The target is the sensory transduction regulator from Parabacteroides.

Target sequence: MCYIMKTIQLTINEALQNAGFRFVHDQESEVFYFTMQEGNVEYTMMLGYDEEQSLIRCFSRIPVNVPEHKVIDILTAINIFNSKELFGTMFLNEERNTLFVRTYANVDDGAINEAVIWGLIQPCMQMMKNYYVPIMKIIYSEMIISN

Starting binder: SSEEEKEAAKQARKNLKAIKKEFKKLVKLEEKLESSELKDEVDEALADLAYVAQKLVDFLEAYEKSQQ

Predicted starting complex, target first:
Amino acid sequence: MCYIMKTIQLTINEALQNAGFRFVHDQESEVFYFTMQEGNVEYTMMLGYDEEQSLIRCFSRIPVNVPEHKVIDILTAINIFNSKELFGTMFLNEERNTLFVRTYANVDDGAINEAVIWGLIQPCMQMMKNYYVPIMKIIYSEMIISN
Amino acid sequence: SSEEEKEAAKQARKNLKAIKKEFKKLVKLEEKLESSELKDEVDEALADLAYVAQKLVDFLEAYEKSQQ
């Protein structure tokens, strides 16, 4: 009798289908794209996987453009926010104009199931909900927190 | 058309300025409130304004790229 272990991508696909999400699976980049909504705000969600490294990551882009003169203020704020968070990290991209929230899990030995997927998504959404307004307060502020 | 797009961009810039102004006014209101329930209601409105503003920013960026 042969036991077939479920791949990470099959587990993500089934979790999203069972929850009734519409999603796009890009197999070349190894990412699932979908949206979630909190109030009137819609968040783009990305679940990236790596079958060989047994890794899953959830990303959400904060719907904001960070102007150059606010980068230091934003970095200072997200350092404080990150110090309070146990399961996720907020960061700027390399160009320092886009903010993300990221959560991740290691799923060695095929210990992947739907609960692991939602355990990545829910904290990512909670951080988005908690920090969107504080970030926009900084961006729309006329004062610059700088040296 | 190009003329319709130019007029839409002009209107979007005016609306963006107005939304940012309203956002700042609501921040000041939120700071004065004592009730956590009322603060939460204002914070939801702040999130809505920020999101609409971001849609206008995205539109304007696309328009400006189309002009290059």

Every structure and outcome here is computed by prediction, and none is measured in an experiment.

## Mutant 1

The binder takes isoleucine in place of both Leu46 and Tyr51, and arginine in place of Val57. Leu46 rests on target Val133, Tyr51 contacts target Val41, Glu42, Pro63 and Tyr132, and Val57 grazes target Asn65. What these substitutions produce is much weaker predicted binding, with no reliable placement on the target. Isoleucine probably cannot span the patch that the tyrosine ring covers, though the other changes may contribute.

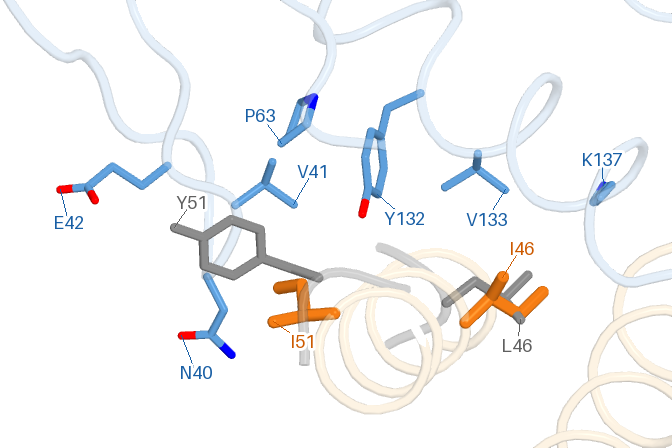
Isoleucines in place of Tyr51 and Leu46 near target Val41, Pro63 and Val133, with old side chains gray, new ones orange and target residues blue. In every panel, a dashed line is a polar contact in that particular model; the description keeps to bonds found in a majority of the models.

## Mutant 2

Consider leucine in place of Lys20, which lies against target Tyr140, and proline in place of Gln54, which touches target Pro63 and Val64 and hydrogen-bonds to Asn65. Relative to the running best, still the starting design, predicted affinity is sharply lowered. Leu20 extends to target Met143 and Ile145, but the hydrogen bonds to Asn65 disappear. Proline, which lacks a polar side chain and strains helices, is the likelier culprit.

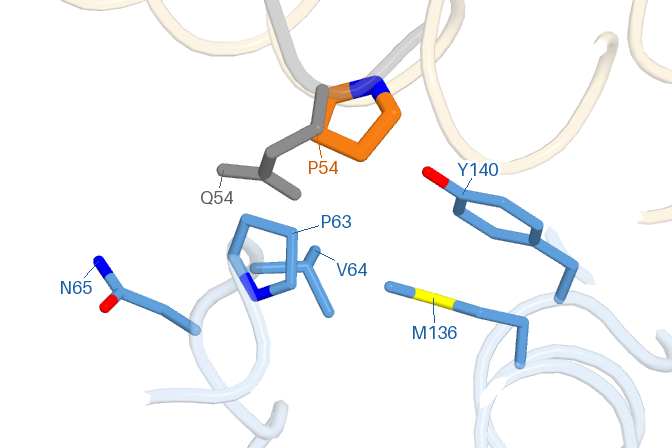
Proline in place of Gln54, by target Pro63, Val64 and Asn65.

## Mutant 3

This mutant has tryptophan in place of Glu30, phenylalanine in place of Ala53 and methionine in place of Gln54. The old residues respectively pair with target Lys137, brush Tyr140 and bond to Asn65. The predicted binding verdict is strongly unfavorable. No trustworthy complex emerges, plausibly because greasy bulk displaces both a salt bridge and hydrogen bonds.

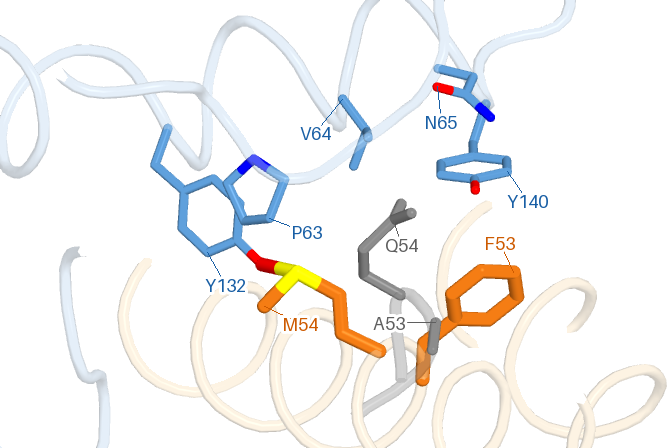
Methionine in place of Gln54 and phenylalanine in place of Ala53, near target Asn65 and Tyr140.

## Mutant 4

The substitutions are glutamate in place of Asp48, leucine in place of Gln54 and arginine in place of Asp58. Asp48 hydrogen-bonds to target Asn40, while Gln54 bonds to target Asn65 and Asp58 only skims it. What they produce is far weaker modelled binding, and the binder's position is uncertain. Position 54 again loses its polar group, a possible common cause.

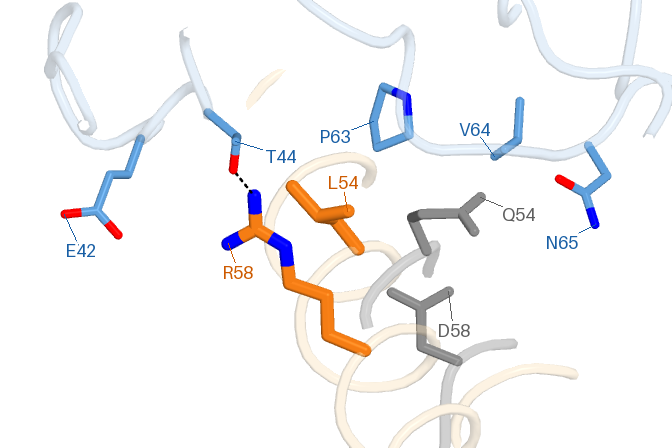
Leucine in place of Gln54 and arginine in place of Asp58, near target Val64 and Asn65.

## Mutant 5

Consider glycine in place of both Asp48 and Ala50, with aspartate in place of Gln54. Asp48 and Gln54 bond to target Asn40 and Asn65 respectively, and Ala50 sits on target Tyr132 and Met136. Predicted affinity is raised, and this becomes the running best.

Asp54 keeps the hydrogen bonds to Asn65, while the glycines make little contact. Binder Phe23 and Lys24 now reach target Ser141, and binder Asp43 reaches Val133. Smaller side chains may let the second helix settle closer, although no single substitution can be credited.

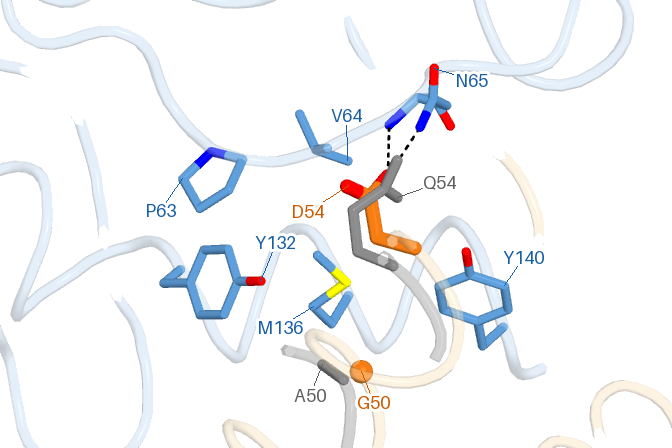
Aspartate in place of Gln54 and glycine in place of Ala50, by target Asn65, Tyr132 and Met136.

## Mutant 6

Here the binder has isoleucine in place of Ala47, which touches target Tyr132, and methionine in place of Asp58, now hydrogen-bonded to target Asn65. The computed verdict on binding is strongly unfavorable. Ile47 stays on Tyr132, Met58 gives up the hydrogen bond, and the first helix loses target Ser141. Extra bulk at 47 may shift the binder, compounding the lost bond.

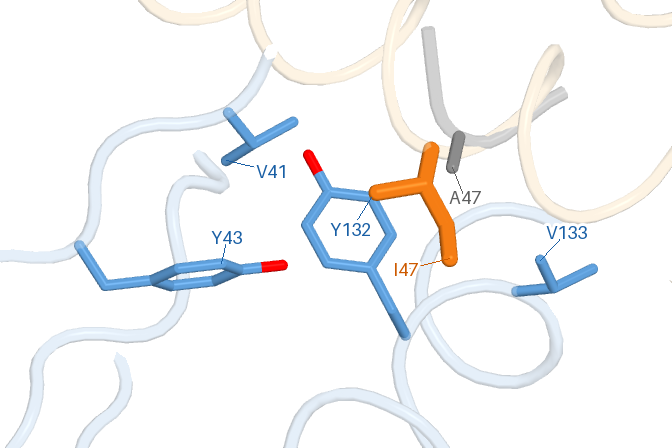
Isoleucine in place of Ala47, near target Val41, Tyr132 and Val133.

## Mutant 7

The first helix takes glutamate in place of Lys20 and methionine in place of Lys24, which lie on target Tyr140 and Ser141 respectively. What this pair produces is much weaker predicted binding. Both new residues touch Tyr140, but binder Phe23 slips off target Ser141 and Asp43 off Val133. Losing positive charge near target Glu142, the partner of Lys24 in the starting design, may be responsible.

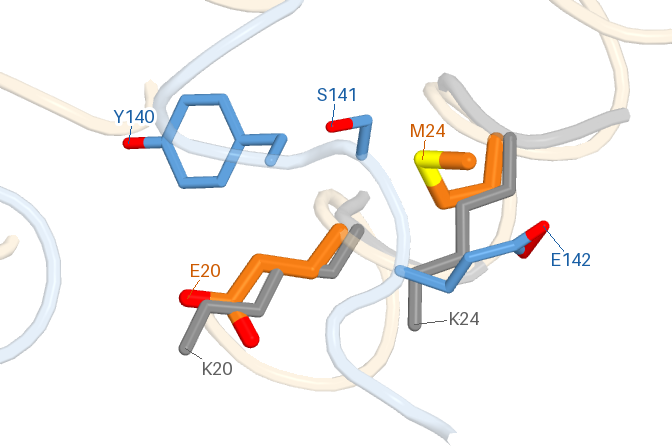
Methionine in place of Lys24 and glutamate in place of Lys20, by target Tyr140, Ser141 and Glu142.

## Mutant 8

Consider lysine in place of both Glu3 and Ala45, neither in steady contact, and leucine in place of Lys20, which rests on target Tyr140. Relative to the running best, expected affinity is raised, and all three substitutions carry forward.

Leu20 lies across target Tyr140, Met143 and Ile145. Binder Leu16 and Lys17 also reach Ile145, and Lys17 hydrogen-bonds to target Asn147. The new lysines stay clear of the target, so the enlarged hydrophobic patch is the likeliest explanation. That supports suspecting the proline in mutant 2.

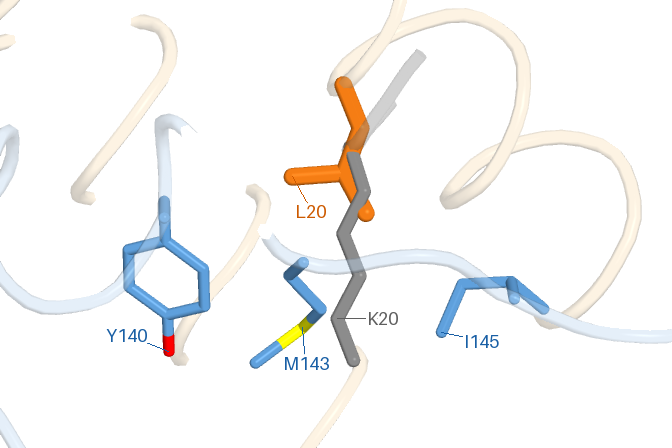
Leucine in place of Lys20, by target Tyr140, Met143 and Ile145.

## Mutant 9

This mutant has valine in place of Lys17, aspartate in place of Gly50 and asparagine in place of Asp54. Lys17 contacts target Ile145 and Asn147, Gly50 grazes target Tyr132, Met136 and Tyr140, and Asp54 bonds to target Asn65 and Tyr140. The predicted verdict is heavily unfavorable, with no dependable binding geometry. A charge forced against the hydrophobic surface facing position 50 could be costly, but it is not tested alone.

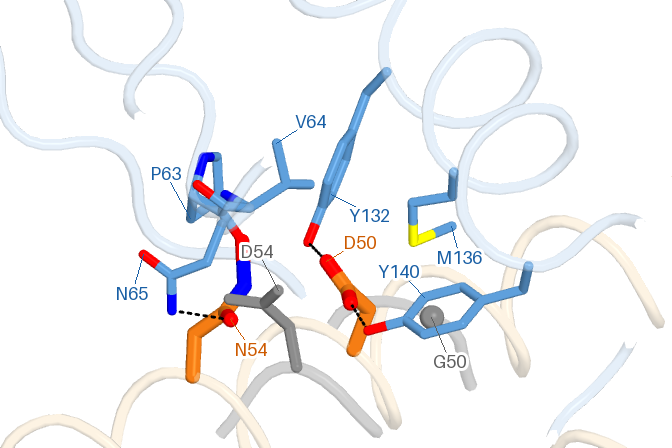
Asparagine in place of Asp54 and aspartate in place of Gly50, near target Asn65, Met136 and Tyr140.

## Mutant 10

The binder takes arginine in place of Lys24 and serine in place of Asp58. Lys24 touches target Ser141 and bonds to the backbone of Met143, while Asp58 bonds to target Asn65. What these substitutions produce is tighter predicted binding, making this the running best. Both new residues keep the same partners, so the contacts do not explain the gain.

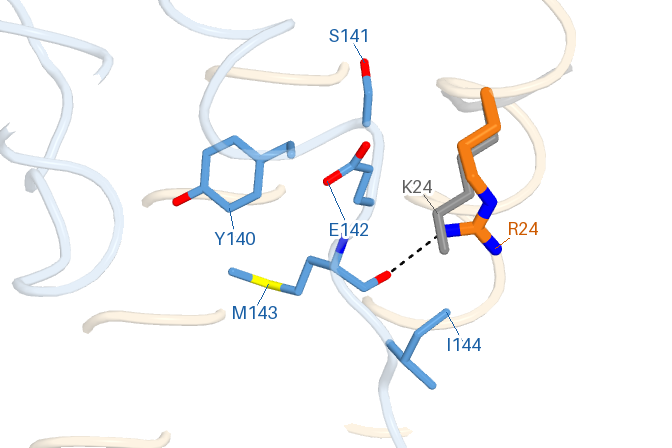
Arginine in place of Lys24, by target Ser141, Glu142 and Met143.

## Mutant 11

Consider aspartate in place of both Gly48 and Glu64, with glutamate in place of Asp54. Gly48 skims target Asn40 and Val41, Glu64 has no stable contact, and Asp54 bonds to target Asn65 and Tyr140. Modelled affinity is lowered. Asp48 regains its bond to Asn40, but Glu54 keeps only the bond to the backbone of Asn65. The longer acid appears to fit this site less well.

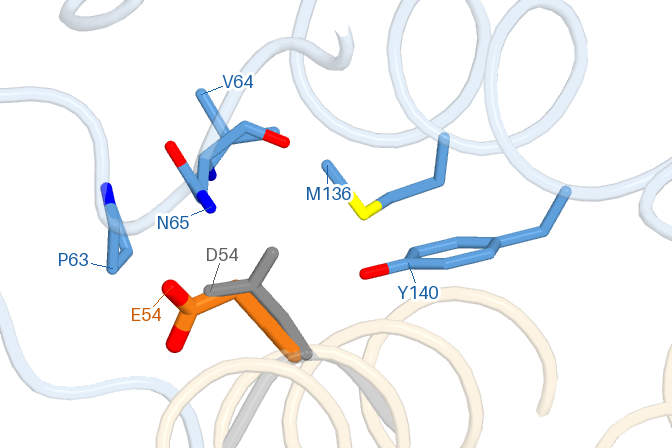
Glutamate in place of Asp54, by target Val64, Asn65 and Tyr140.

## Mutant 12

This mutant carries glutamate in place of both Ala47, which rests on target Tyr132, and Asp54, the partner of target Asn65 and Tyr140. The predicted binding verdict is strongly unfavorable. Glu47 bonds to target Asn40 but presses against Val41, Tyr132 and Val133, and Glu54 loses the bond to the side chain of Asn65. Crowding a charge among hydrophobic residues may cost more than the new bonds return.

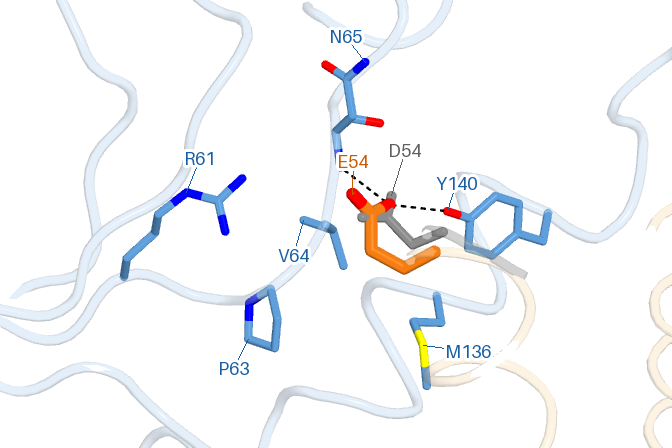
Glutamate in place of Asp54, near target Pro63, Asn65 and Tyr140.

## Mutant 13

The binder has isoleucine in place of both Val27, which lies on target Lys137, and Glu44, which grazes target Gly39. What this produces is essentially unaltered predicted binding, and the running best stands. Ile27 keeps the same contact and Ile44 makes no lasting one, suggesting some tolerance at both positions.

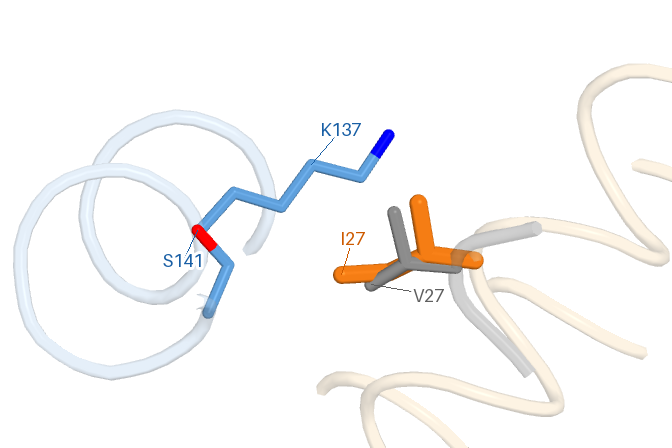
Isoleucine in place of Val27, by target Lys137 and Ser141.

## Mutant 14

Consider glutamine in place of both Glu30 and Gly50, with phenylalanine in place of Gly48. Glu30 forms a salt bridge with target Lys137, Gly48 skims target Asn40 and Val41, and Gly50 skims target Tyr132, Met136 and Tyr140. Predicted affinity is greatly lowered, and no convincing complex forms. The larger side chains may block close approach, and neutral glutamine cannot keep the salt bridge.

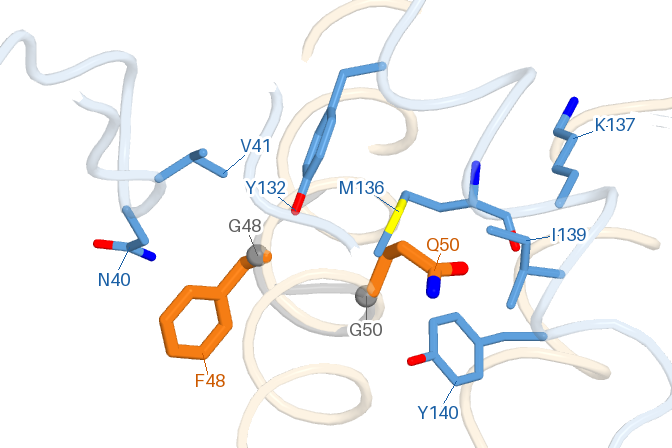
Phenylalanine in place of Gly48 and glutamine in place of Gly50, overlaid on the running best's pose near target Asn40, Tyr132 and Met136.

## Mutant 15

The substitutions are tyrosine in place of Leu20, lysine in place of Phe23 and glutamate in place of Asp54. Leu20 covers target Tyr140, Met143 and Ile145, Phe23 covers target Met136, Lys137, Tyr140 and Ser141, and Asp54 bonds to target Asn65 and Tyr140. The computed verdict is strongly unfavorable, with the binding arrangement unresolved. Trading the central aromatic ring for a charge probably undermines the hydrophobic patch.

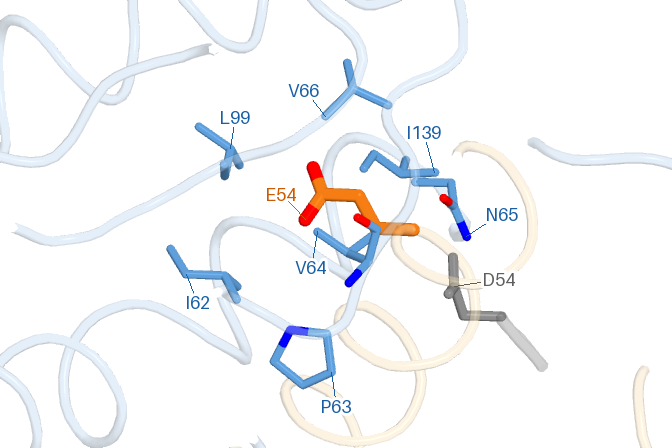
Glutamate in place of Asp54, overlaid on the running best's pose near target Pro63, Val64 and Asn65.

## Mutant 16

This mutant has glycine in place of Phe23, arginine in place of Ala47 and threonine in place of Asp54. The old residues sit respectively at target Met136 and Tyr140, at Tyr132, and at Asn65. What the changes produce is far weaker predicted binding. Gly23 only brushes target Ile144, and binder Leu16 and Leu20 leave Ile145. Arg47 adds contact with target Lys129, a like charge, and Thr54 loses Asn65. The missing ring likely unseats the first helix, though all three may contribute.

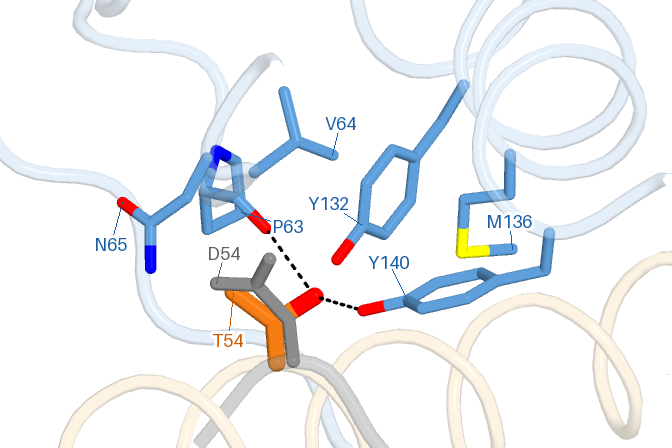
Threonine in place of Asp54, near target Pro63, Asn65 and Tyr140.

## Mutant 17

Consider serine in place of Lys17, leucine in place of Arg24 and tryptophan in place of Leu46. The old residues bond to target Asn147, bond to the backbone of Met143 and rest on Val133, respectively. Expected affinity is sharply lowered, and the binder cannot be placed with confidence. Serine may be too short to reach, leucine's side chain cannot hydrogen-bond, and tryptophan may be too bulky.

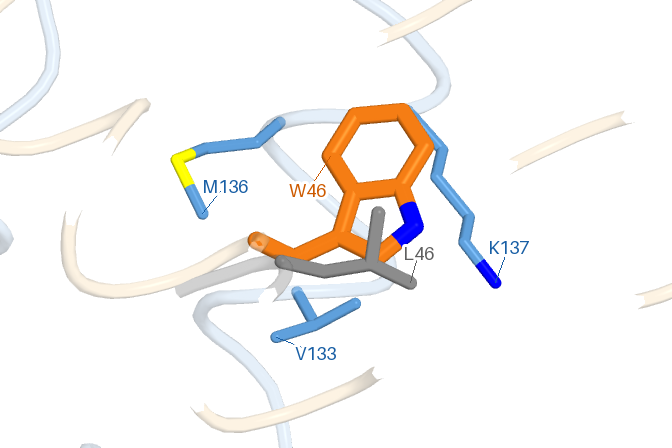
Tryptophan in place of Leu46, near target Val133, Met136 and Lys137.

## Mutant 18

The binder takes valine in place of Ile19, glutamine in place of Asp54 and aspartate in place of Ser58. Ile19 has no steady target contact, while Asp54 and Ser58 both bond to target Asn65. The predicted binding verdict is unfavorable. Asp58 keeps its bond, but Gln54 holds only the backbone of Asn65 and the bond to target Tyr140. The restored starting residues seem to suit this site less well than the shorter pair, although Val19 could also matter.

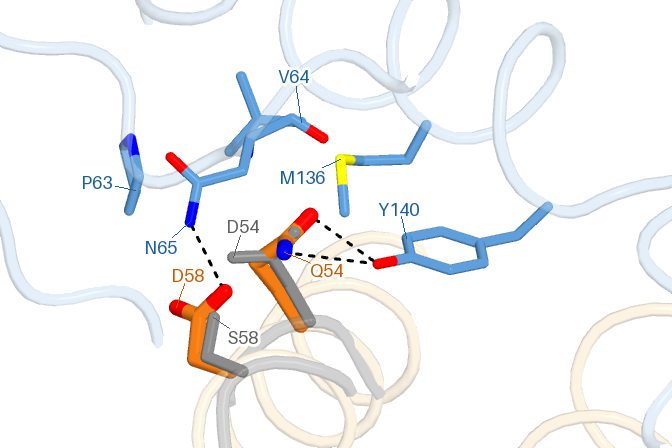
Glutamine in place of Asp54 and aspartate in place of Ser58, by target Asn65 and Tyr140.

## What the predictions favor

The best design overall is mutant 10, which includes the substitutions of mutants 5 and 8 and is predicted to bind far better than the start.

Final binder: SSKEEKEAAKQARKNLKAILKEFRKLVKLEEKLESSELKDEVDEKLAGLGYVADKLVSFLEAYEKSQQ

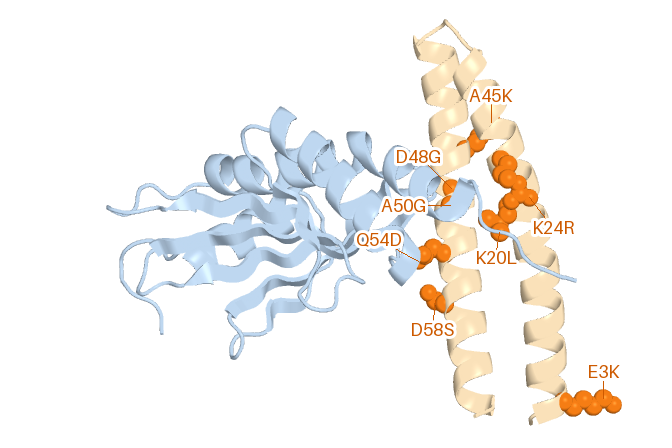
The final complex, with the target pale blue, the binder pale orange and side chains that differ from the start as orange spheres.

On the binder's first helix, the predictions favor hydrophobic residues at 16, 20 and 23, covering target Met136, Tyr140, Met143 and Ile145. Around them sit Lys17 for target Asn147, a long basic residue at 24 for the backbone of Met143, and Glu30 for Lys137. Position 27 accepts valine or isoleucine.

On the second helix, they favor Leu46 on target Val133, Tyr51 across target Val41, Glu42, Pro63 and Tyr132, and very small residues at 47, 48 and 50. Target Asn65 is best served by short polar side chains, aspartate at 54 and serine at 58.

Designs fare worse with bulk or charge at 47 and 50, without the ring at 23 or 51, or with nonpolar residues at 24, 54 or 58. Every mutant combines substitutions, so these preferences are inferred from groups of changes.